The target is a bacterial immunity protein of the Imm27 family, and the sequence used here may be a single domain of it. The binding site spans a helix, several strands and their neighboring loops, including a glycine-rich stretch.

Target sequence: MCTLENMDIDSTESEIVGEWIEQSAGKVVANHSCERIDWLVKYALKEISVNGDSWEILYQNPKDGAYWEMSYPSSHMHGGGPPKLSKLSSALAKEKYGASSNT

The binder is a nanobody, starting from this sequence: QVQLVETGGGLVQAGGSLRLSCAASGNIFSILLMGWFRQAPGKQRELVAAITRQGLTDYADSVKGRFTISRDNTKGSVYLQMNSLKPEDTAVYYCAARAFVPGGGLYDYWGRGTQVTVSS

Folding the sequences together gives this model.
Amino acid sequence: MCTLENMDIDSTESEIVGEWIEQSAGKVVANHSCERIDWLVKYALKEISVNGDSWEILYQNPKDGAYWEMSYPSSHMHGGGPPKLSKLSSALAKEKYGASSNT
Amino acid sequence: QVQLVETGGGLVQAGGSLRLSCAASGNIFSILLMGWFRQAPGKQRELVAAITRQGLTDYADSVKGRFTISRDNTKGSVYLQMNSLKPEDTAVYYCAARAFVPGGGLYDYWGRGTQVTVSS
Repeated sequence: MCTLENMDIDSTESEIVGEWIEQSAGKVVANHSCERIDWLVKYALKEISVNGDSWEILYQNPKDGAYWEMSYPSSHMHGGGPPKLSKLSSALAKEKYGASSNT
Repeated sequence: QVQLVETGGGLVQAGGSLRLSCAASGNIFSILLMGWFRQAPGKQRELVAAITRQGLTDYADSVKGRFTISRDNTKGSVYLQMNSLKPEDTAVYYCAARAFVPGGGLYDYWGRGTQVTVSS
């Protein structure tokens, strides 16, 4: 039985990087980080802001107030790809998204 | 899998209004972000508006105050109310969505587009 706390962010993490891994016969599969990011953005993190030009979303972890940006290294004009979740400083979150925080 | 179908485009006089609709079908609950992009002849496709699952929005500067995006998560629909239209709003308008796929990962889905023509 998998607990929901096993999916949550570790206080030492500064990024969670999804990857698509090629298997034999040309098939790709997503790594576990893709599943973690999906769970985090749906159930654990709060949406704070969206940057429509880059199609990136700013989240905040309610447990510690830290800002996390979900991005998608492939262009928003292209096909699919693995997600990335990156911790942002309060200063960068304010500058890029207009977020206000003193954590 | 998500499919997107746009409706509501057409010809309108400057100063007029149009409402675009985009219906999503398939795994609509996996959609995180929906929006509208447009492309005029000889120009790059550009953002018009984006909306998240929780209703946070962002707009291109050129449409702020004139266009309003809205979303119905239960129907998987997104709408663009376009008011005070100008000839420079003439373009093909594309519905777009970013969604998680089964097994993980993100995919961007695009509709075929709907033409909006604003005559002076």

Residues are numbered sequentially along each chain, without an antibody numbering scheme. The structures are models, so every effect on binding is a prediction rather than a measurement. Each trial is compared with the parent sequence, meaning the best design up to that point.

## Position 100

What happens with Phe100Glu in CDR3, where the ring rests against the target's Ile37, Asp38, Val41, Met70 and Pro83? It is predicted to diminish binding sharply, and no reliable pose emerges. Glutamate probably fares badly on a largely hydrophobic patch whose nearby charge, Asp38, is also negative.

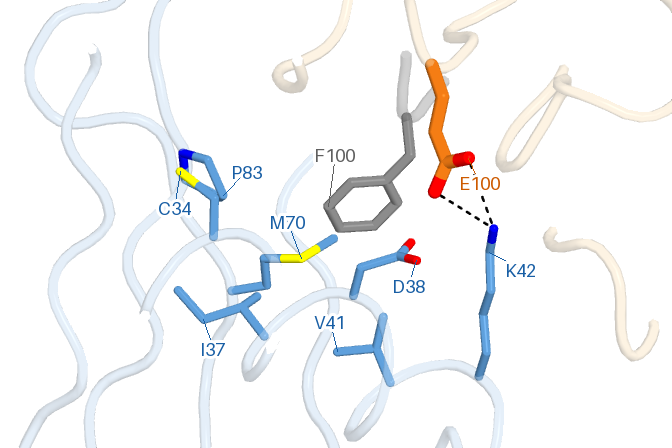
Phe100Glu near the target's Asp38, Val41 and Met70, with the old side chain gray, the new one orange and target residues blue. In every panel, a dashed line is a polar contact in that particular model; the text goes by what most predictions agree on, which may be fewer bonds.

## Position 33

CDR1's Leu33 lies against the target's Trp55, so what does Leu33Val do? It comes out ahead in the prediction and joins the parent sequence. Valine keeps Trp55 and also touches the target's Ile57, while the binder's Gln54 and Arg98 gain hydrogen bonds to the target backbone. The shorter side chain may let the surfaces settle closer.

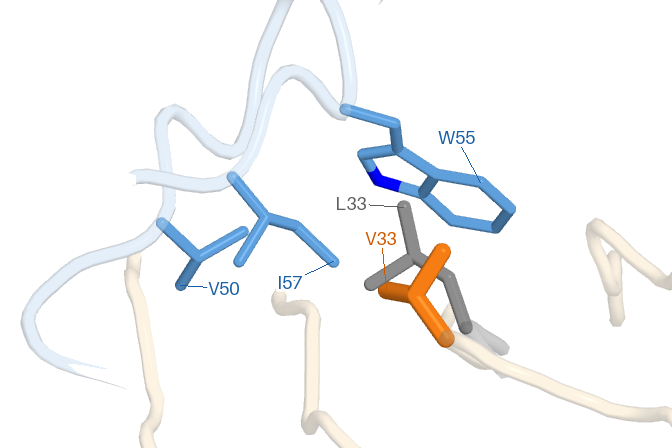
Leu33Val with the target's Val50, Trp55 and Ile57.

## Asparagine at 107

How does Tyr107Asn fare, replacing a CDR3 ring that leans on the target's Gly79 and Gly80? Predicted affinity is essentially unchanged, so the parent stays. Asparagine hydrogen-bonds to the backbone of Gly80, perhaps offsetting lost packing.

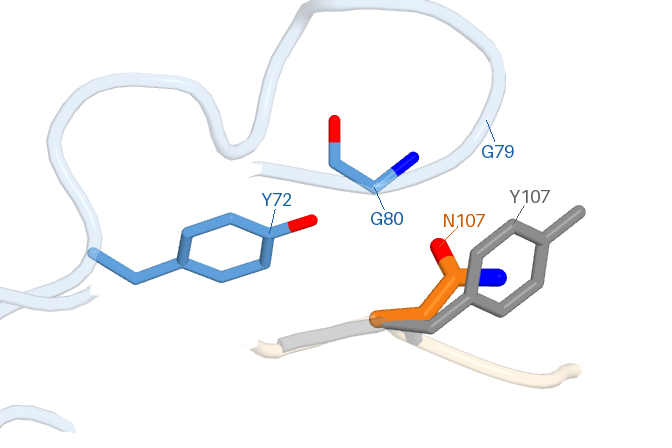
Tyr107Asn with the target's Tyr72, Gly79 and Gly80.

## Position 57

What about Thr57Trp, at a CDR2 residue that only grazes the target's Val50? Predicted affinity is much lower. Tryptophan makes no more of that contact, and hydrogen bonds from the binder's Gln54 and Leu106 disappear. Its bulk may shift the pose, though the local contacts don't explain so large a drop.

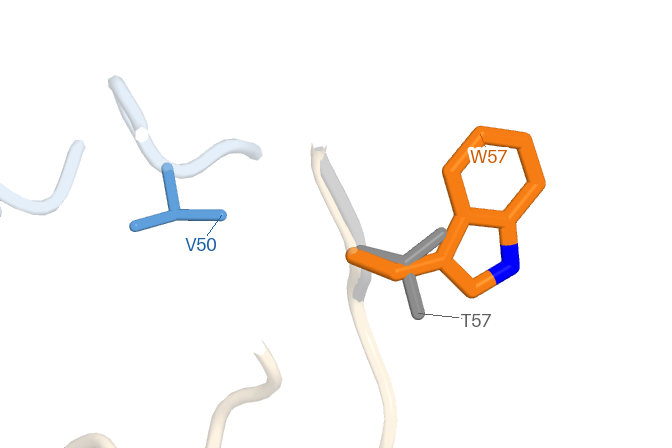
Thr57Trp beside the target's Val50.

## Positions 34 and 106

The binder's Met34 brushes the target's Trp55, while Leu106 sits against the target's Met70, Tyr72 and Pro83 and uses its backbone to hydrogen-bond with Tyr72 and Gly81. What follows from Met34Asp with Leu106Asn? The pair comes out behind in the prediction. Asp34 stays marginal, and Asn106 trades all those contacts for the target's Gly79. Lost hydrophobic packing is a plausible cause, but either mutation could contribute.

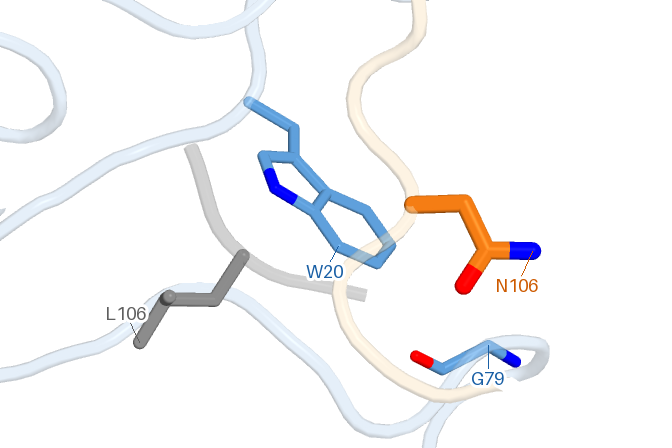
Leu106Asn with the target's Trp20 and Gly79, the old binder overlaid on the new pose.

## Arginines at 56 and 104

What do Leu56Arg and Gly104Arg do together? The binder's leucine lies along the target strand from Glu47 to Ser49, and its glycine skims the target's Trp20, Ala30 and Cys34. The pair is predicted to diminish binding. Arg56 keeps the strand contacts and hydrogen-bonds to Glu47's backbone, and Arg104's backbone bonds to Trp20. However, the binder's Phe100 leaves the target's Val41, suggesting a displaced CDR3.

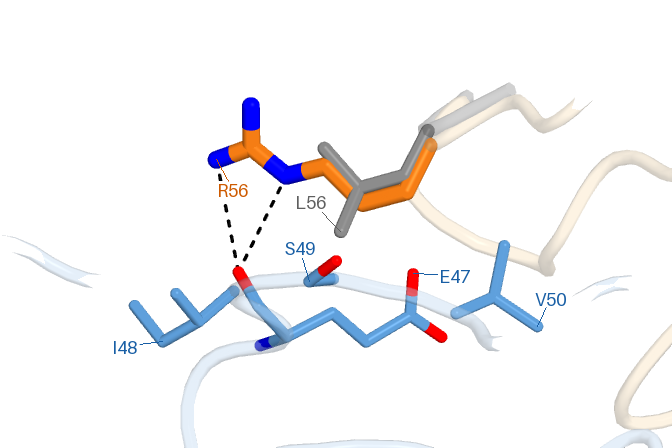
Leu56Arg with the target's Glu47, Ile48, Ser49 and Val50.

## Positions 33 and 58

The binder's Val33 touches the target's Trp55 and Ile57, and Asp58 hydrogen-bonds to the backbone of the target's Gly52. What is the effect of Val33Thr plus Asp58Lys? They come out far behind in the prediction, with no dependable pose. Threonine brings a hydroxyl to a hydrophobic contact, and lysine's side chain cannot accept a hydrogen bond, so either could be responsible.

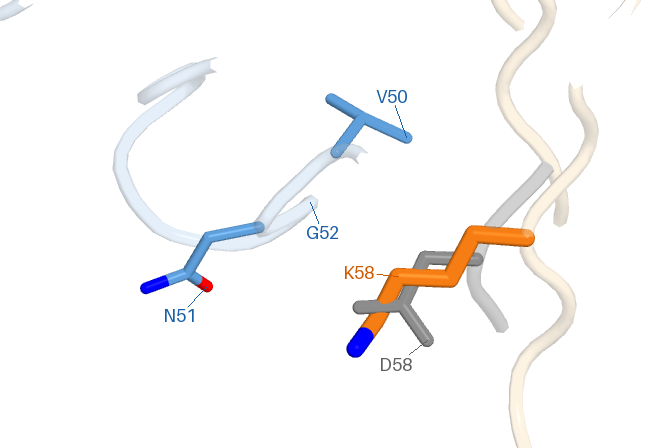
Asp58Lys with the target's Val50, Asn51 and Gly52.

## Threonine at 34

Does Met34Thr matter, given the methionine's faint contact with the target's Trp55? Predicted affinity is lower. Threonine touches Trp55 just as lightly, but CDR3 loses packing against the target's Val41 and Tyr72. This position usually faces a nanobody's core, so a small polar residue may support the loops less well.

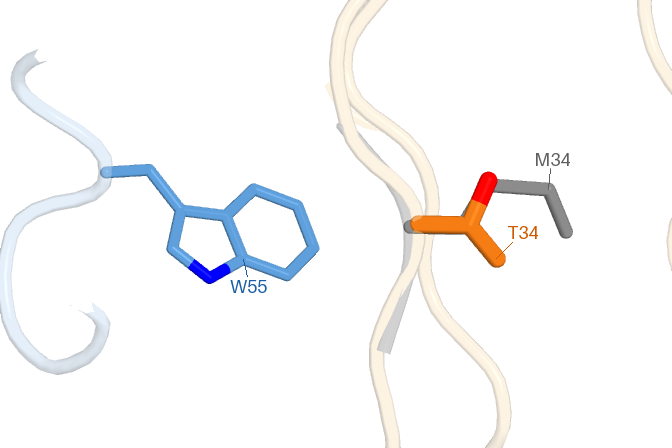
Met34Thr beside the target's Trp55.

## Serine at 107

What does Tyr107Ser do to the binder's hold on the target's Gly79 and Gly80? Predicted binding stays level, and tyrosine remains in the parent. Serine hardly reaches the target's Tyr72 and Gly80, suggesting that the ring contributes little.

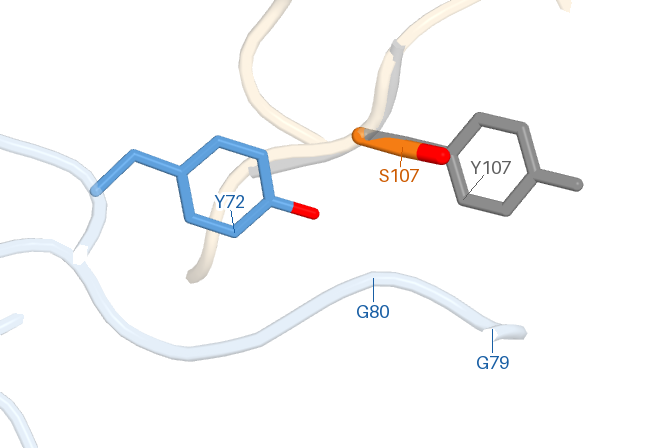
Tyr107Ser with the target's Tyr72, Gly79 and Gly80.

## Positions 55 and 107

How does Gly55Ala, at a binder residue just touching the target's Glu47, combine with Tyr107Lys beside the target's Gly79 and Gly80? The prediction is about even, and neither is kept. Alanine has no lasting contact, while lysine covers both glycines. Both positions appear peripheral, although the binder's Gln54 loses a hydrogen bond.

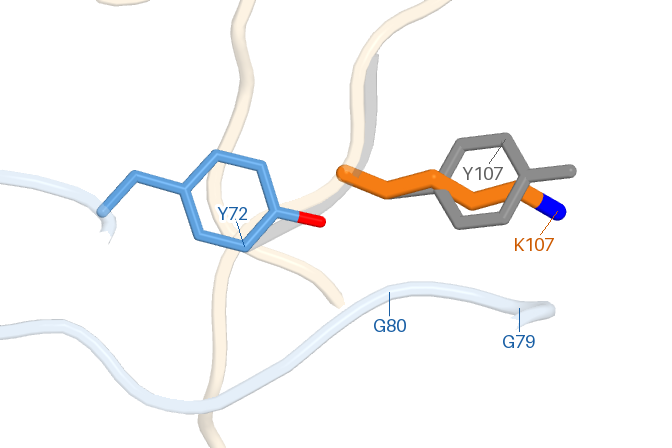
Tyr107Lys with the target's Tyr72, Gly79 and Gly80.

## Positions 97 and 107

The binder's Ala97 skims the target's Trp55, and Tyr107 rests on the target's glycine loop. What comes of Ala97Val with Tyr107Gln? Predicted affinity is far lower. Both new residues touch the target only lightly, so the contacts offer little explanation. Because position 107 tolerates other substitutions, crowding by valine at the base of CDR3 is a suspect, though it is not tested alone.

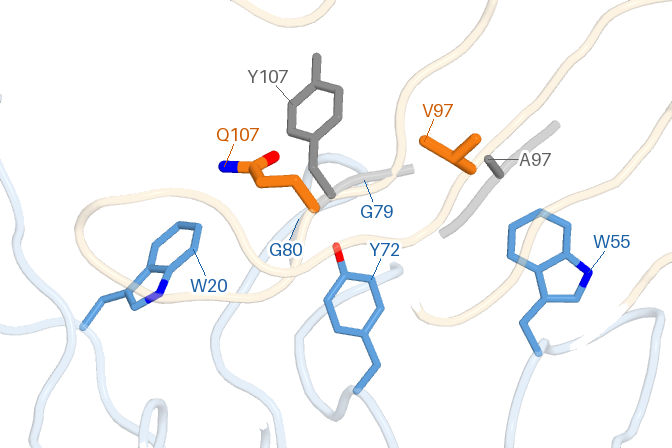
Tyr107Gln and Ala97Val with the target's Trp20, Trp55, Tyr72, Gly79 and Gly80.

## Valine at 56, arginine at 104

What if Leu56Val, along the target's Glu47 to Ser49, accompanies Gly104Arg near the target's Trp20? This pair is predicted to diminish binding. Valine retains the strand contacts, and Arg104's backbone again bonds to Trp20. As before, CDR3 loses packing on the target's Val41 and Tyr72, which points toward the shared Gly104Arg without isolating it.

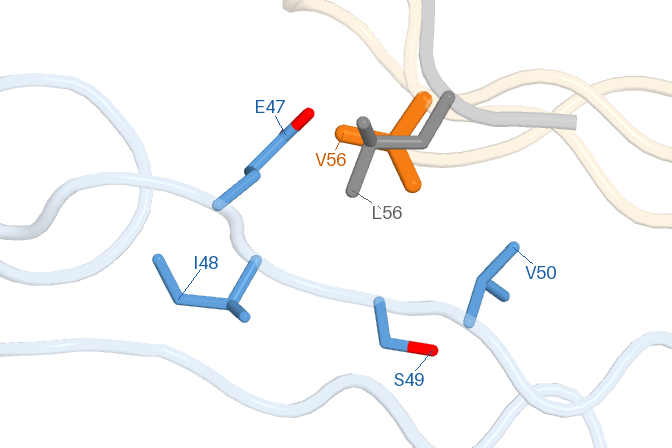
Leu56Val with the target's Glu47, Ile48, Ser49 and Val50.

## Position 54

CDR2's Gln54 rests against the target's Glu47 and hydrogen-bonds with it, partly through its own backbone. How does Gln54Pro fare? It falls far behind in the prediction and yields no convincing pose. Proline lacks both the backbone NH and the side-chain amide, and it may also distort the turn.

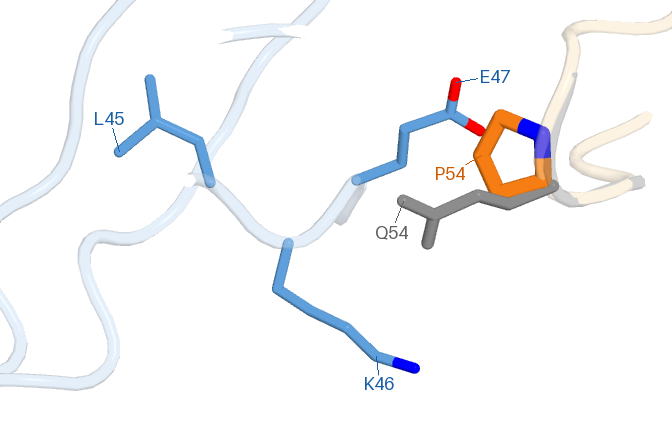
Gln54Pro, overlaid on the earlier design's pose, with the target's Leu45, Lys46 and Glu47.

## Glycine at 58

What does Asp58Gly do, where the binder's aspartate hydrogen-bonds to the backbone of the target's Gly52? Predicted affinity is lower. Glycine only brushes the target's Val50 and Gly52, and the binder's Arg98 loses its bonds to the target's Ser54 and Trp55. Aspartate seems to help hold this loop in register.

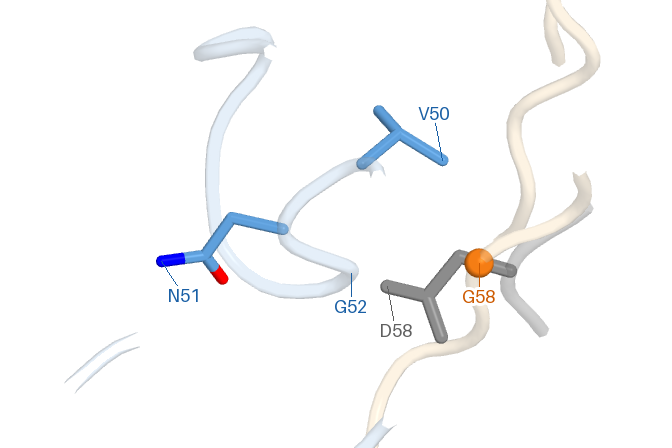
Asp58Gly with the target's Val50, Asn51 and Gly52.

## Position 52

The binder's Thr52 hydrogen-bonds to the target's Glu47 and packs against Val50. What happens with Thr52Gln? It is predicted to diminish binding greatly, and the model finds no secure pose. Glutamine can also donate hydrogen bonds, but is probably too long for this spot.

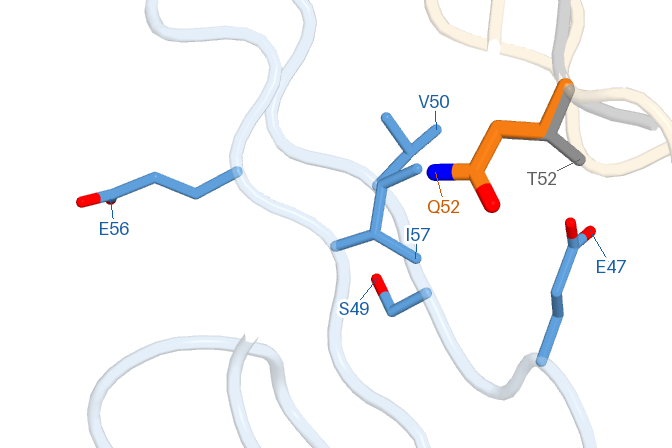
Thr52Gln, overlaid on the earlier design's pose, with the target's Glu47, Ser49, Val50 and Ile57.

## Positions 106 and 107

What about swapping CDR3 neighbors with Leu106Tyr and Tyr107Leu? The leucine contacts the target's Met70, Tyr72, Gly81 and Pro83, and the tyrosine contacts Gly79 and Gly80. The swap is predicted to boost binding, and both mutations enter the parent sequence. Tyr106 keeps the hydrophobic packing and the Gly81 backbone bond, and adds a hydrogen bond to the target's Asp38, while Leu107 makes only glancing contact. A ring with a polar tip plausibly suits this acid-edged patch, though the pair shares the credit.

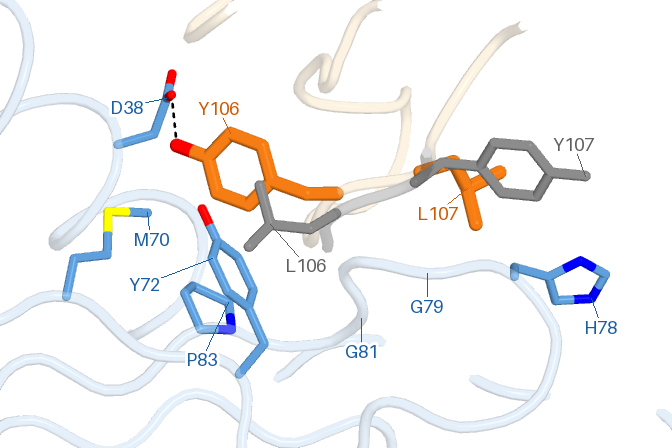
Leu106Tyr and Tyr107Leu with the target's Asp38, Met70, Tyr72, Gly79, Gly81 and Pro83.

## Positions 30 and 103

The backbone of the binder's Ser30 hydrogen-bonds to the target's Lys42, and Gly103 grazes the target's Ala30. What do Ser30Gly and Gly103Asp do? They come out behind in the prediction. Asp103 gains a backbone bond to Ala30, but Gly30 loses its bond to Lys42, and the binder's Leu32 also leaves that lysine. A looser CDR1 may be the cost, although neither mutation is isolated.

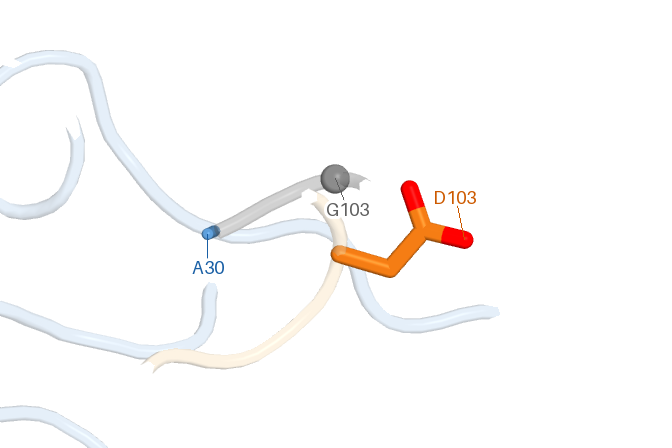
Gly103Asp beside the target's Ala30.

## Position 35

What is the effect of Gly35Lys, at a binder residue just touching the target's Trp55? Predicted affinity is much lower. Lysine packs against Trp55 and bonds to the backbone of the target's Gly52, but the binder's Phe37 and Ala50 lose contact with the tryptophan. Glycine probably leaves the space that this ring needs.

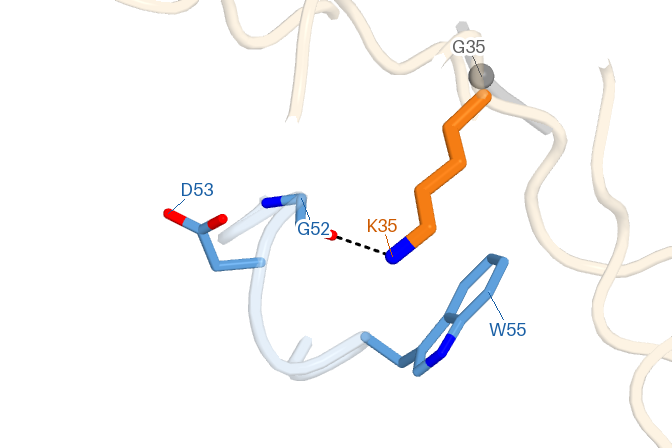
Gly35Lys with the target's Gly52, Asp53 and Trp55.

## Isoleucine at 34

How does Met34Ile fare, at the binder position that brushes the target's Trp55? Predicted binding is about the same, so methionine stays. Isoleucine's contact is equally faint. Alongside the threonine and aspartate variants, this suggests that the nanobody's own structure needs a hydrophobic residue here.

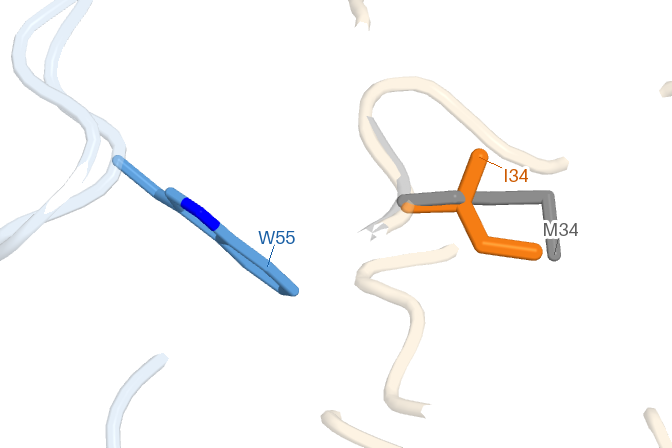
Met34Ile beside the target's Trp55.

## What this target wants

The best design carries Leu33Val, Leu106Tyr and Tyr107Leu. It comes out far ahead of the start in the prediction, with a confidently modeled interface.

Final sequence: QVQLVETGGGLVQAGGSLRLSCAASGNIFSILVMGWFRQAPGKQRELVAAITRQGLTDYADSVKGRFTISRDNTKGSVYLQMNSLKPEDTAVYYCAARAFVPGGGYLDYWGRGTQVTVSS

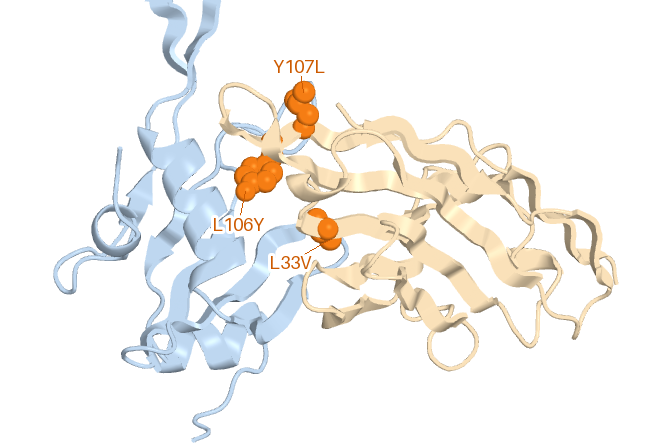
The final complex, with the target pale blue, the binder pale orange and the changed side chains as orange spheres.

The predictions favor a roomy hydrophobic seat for the target's Trp55, formed by the binder's Val33, Phe37, Ala50 and Arg98, with glycine at 35 leaving space. In CDR2, they favor compact Thr52 and hydrogen-bonding Gln54 against the target's Glu47, and Asp58 against the target's Gly52. In CDR3, they favor Phe100 on the target's helix and Tyr106 bridging the target's Asp38 and the patch of Met70, Tyr72 and Pro83. Binder position 107 appears permissive, while 34 is best kept hydrophobic.

The predictions argue against an acid at binder position 100, proline at 54 and larger residues at 35, 52 or 57. Less certainly, they discourage enlarging the binder's Ala97 or Gly104. An added hydrogen bond is a poor guide on its own, since several variants gain one yet have lower predicted affinity.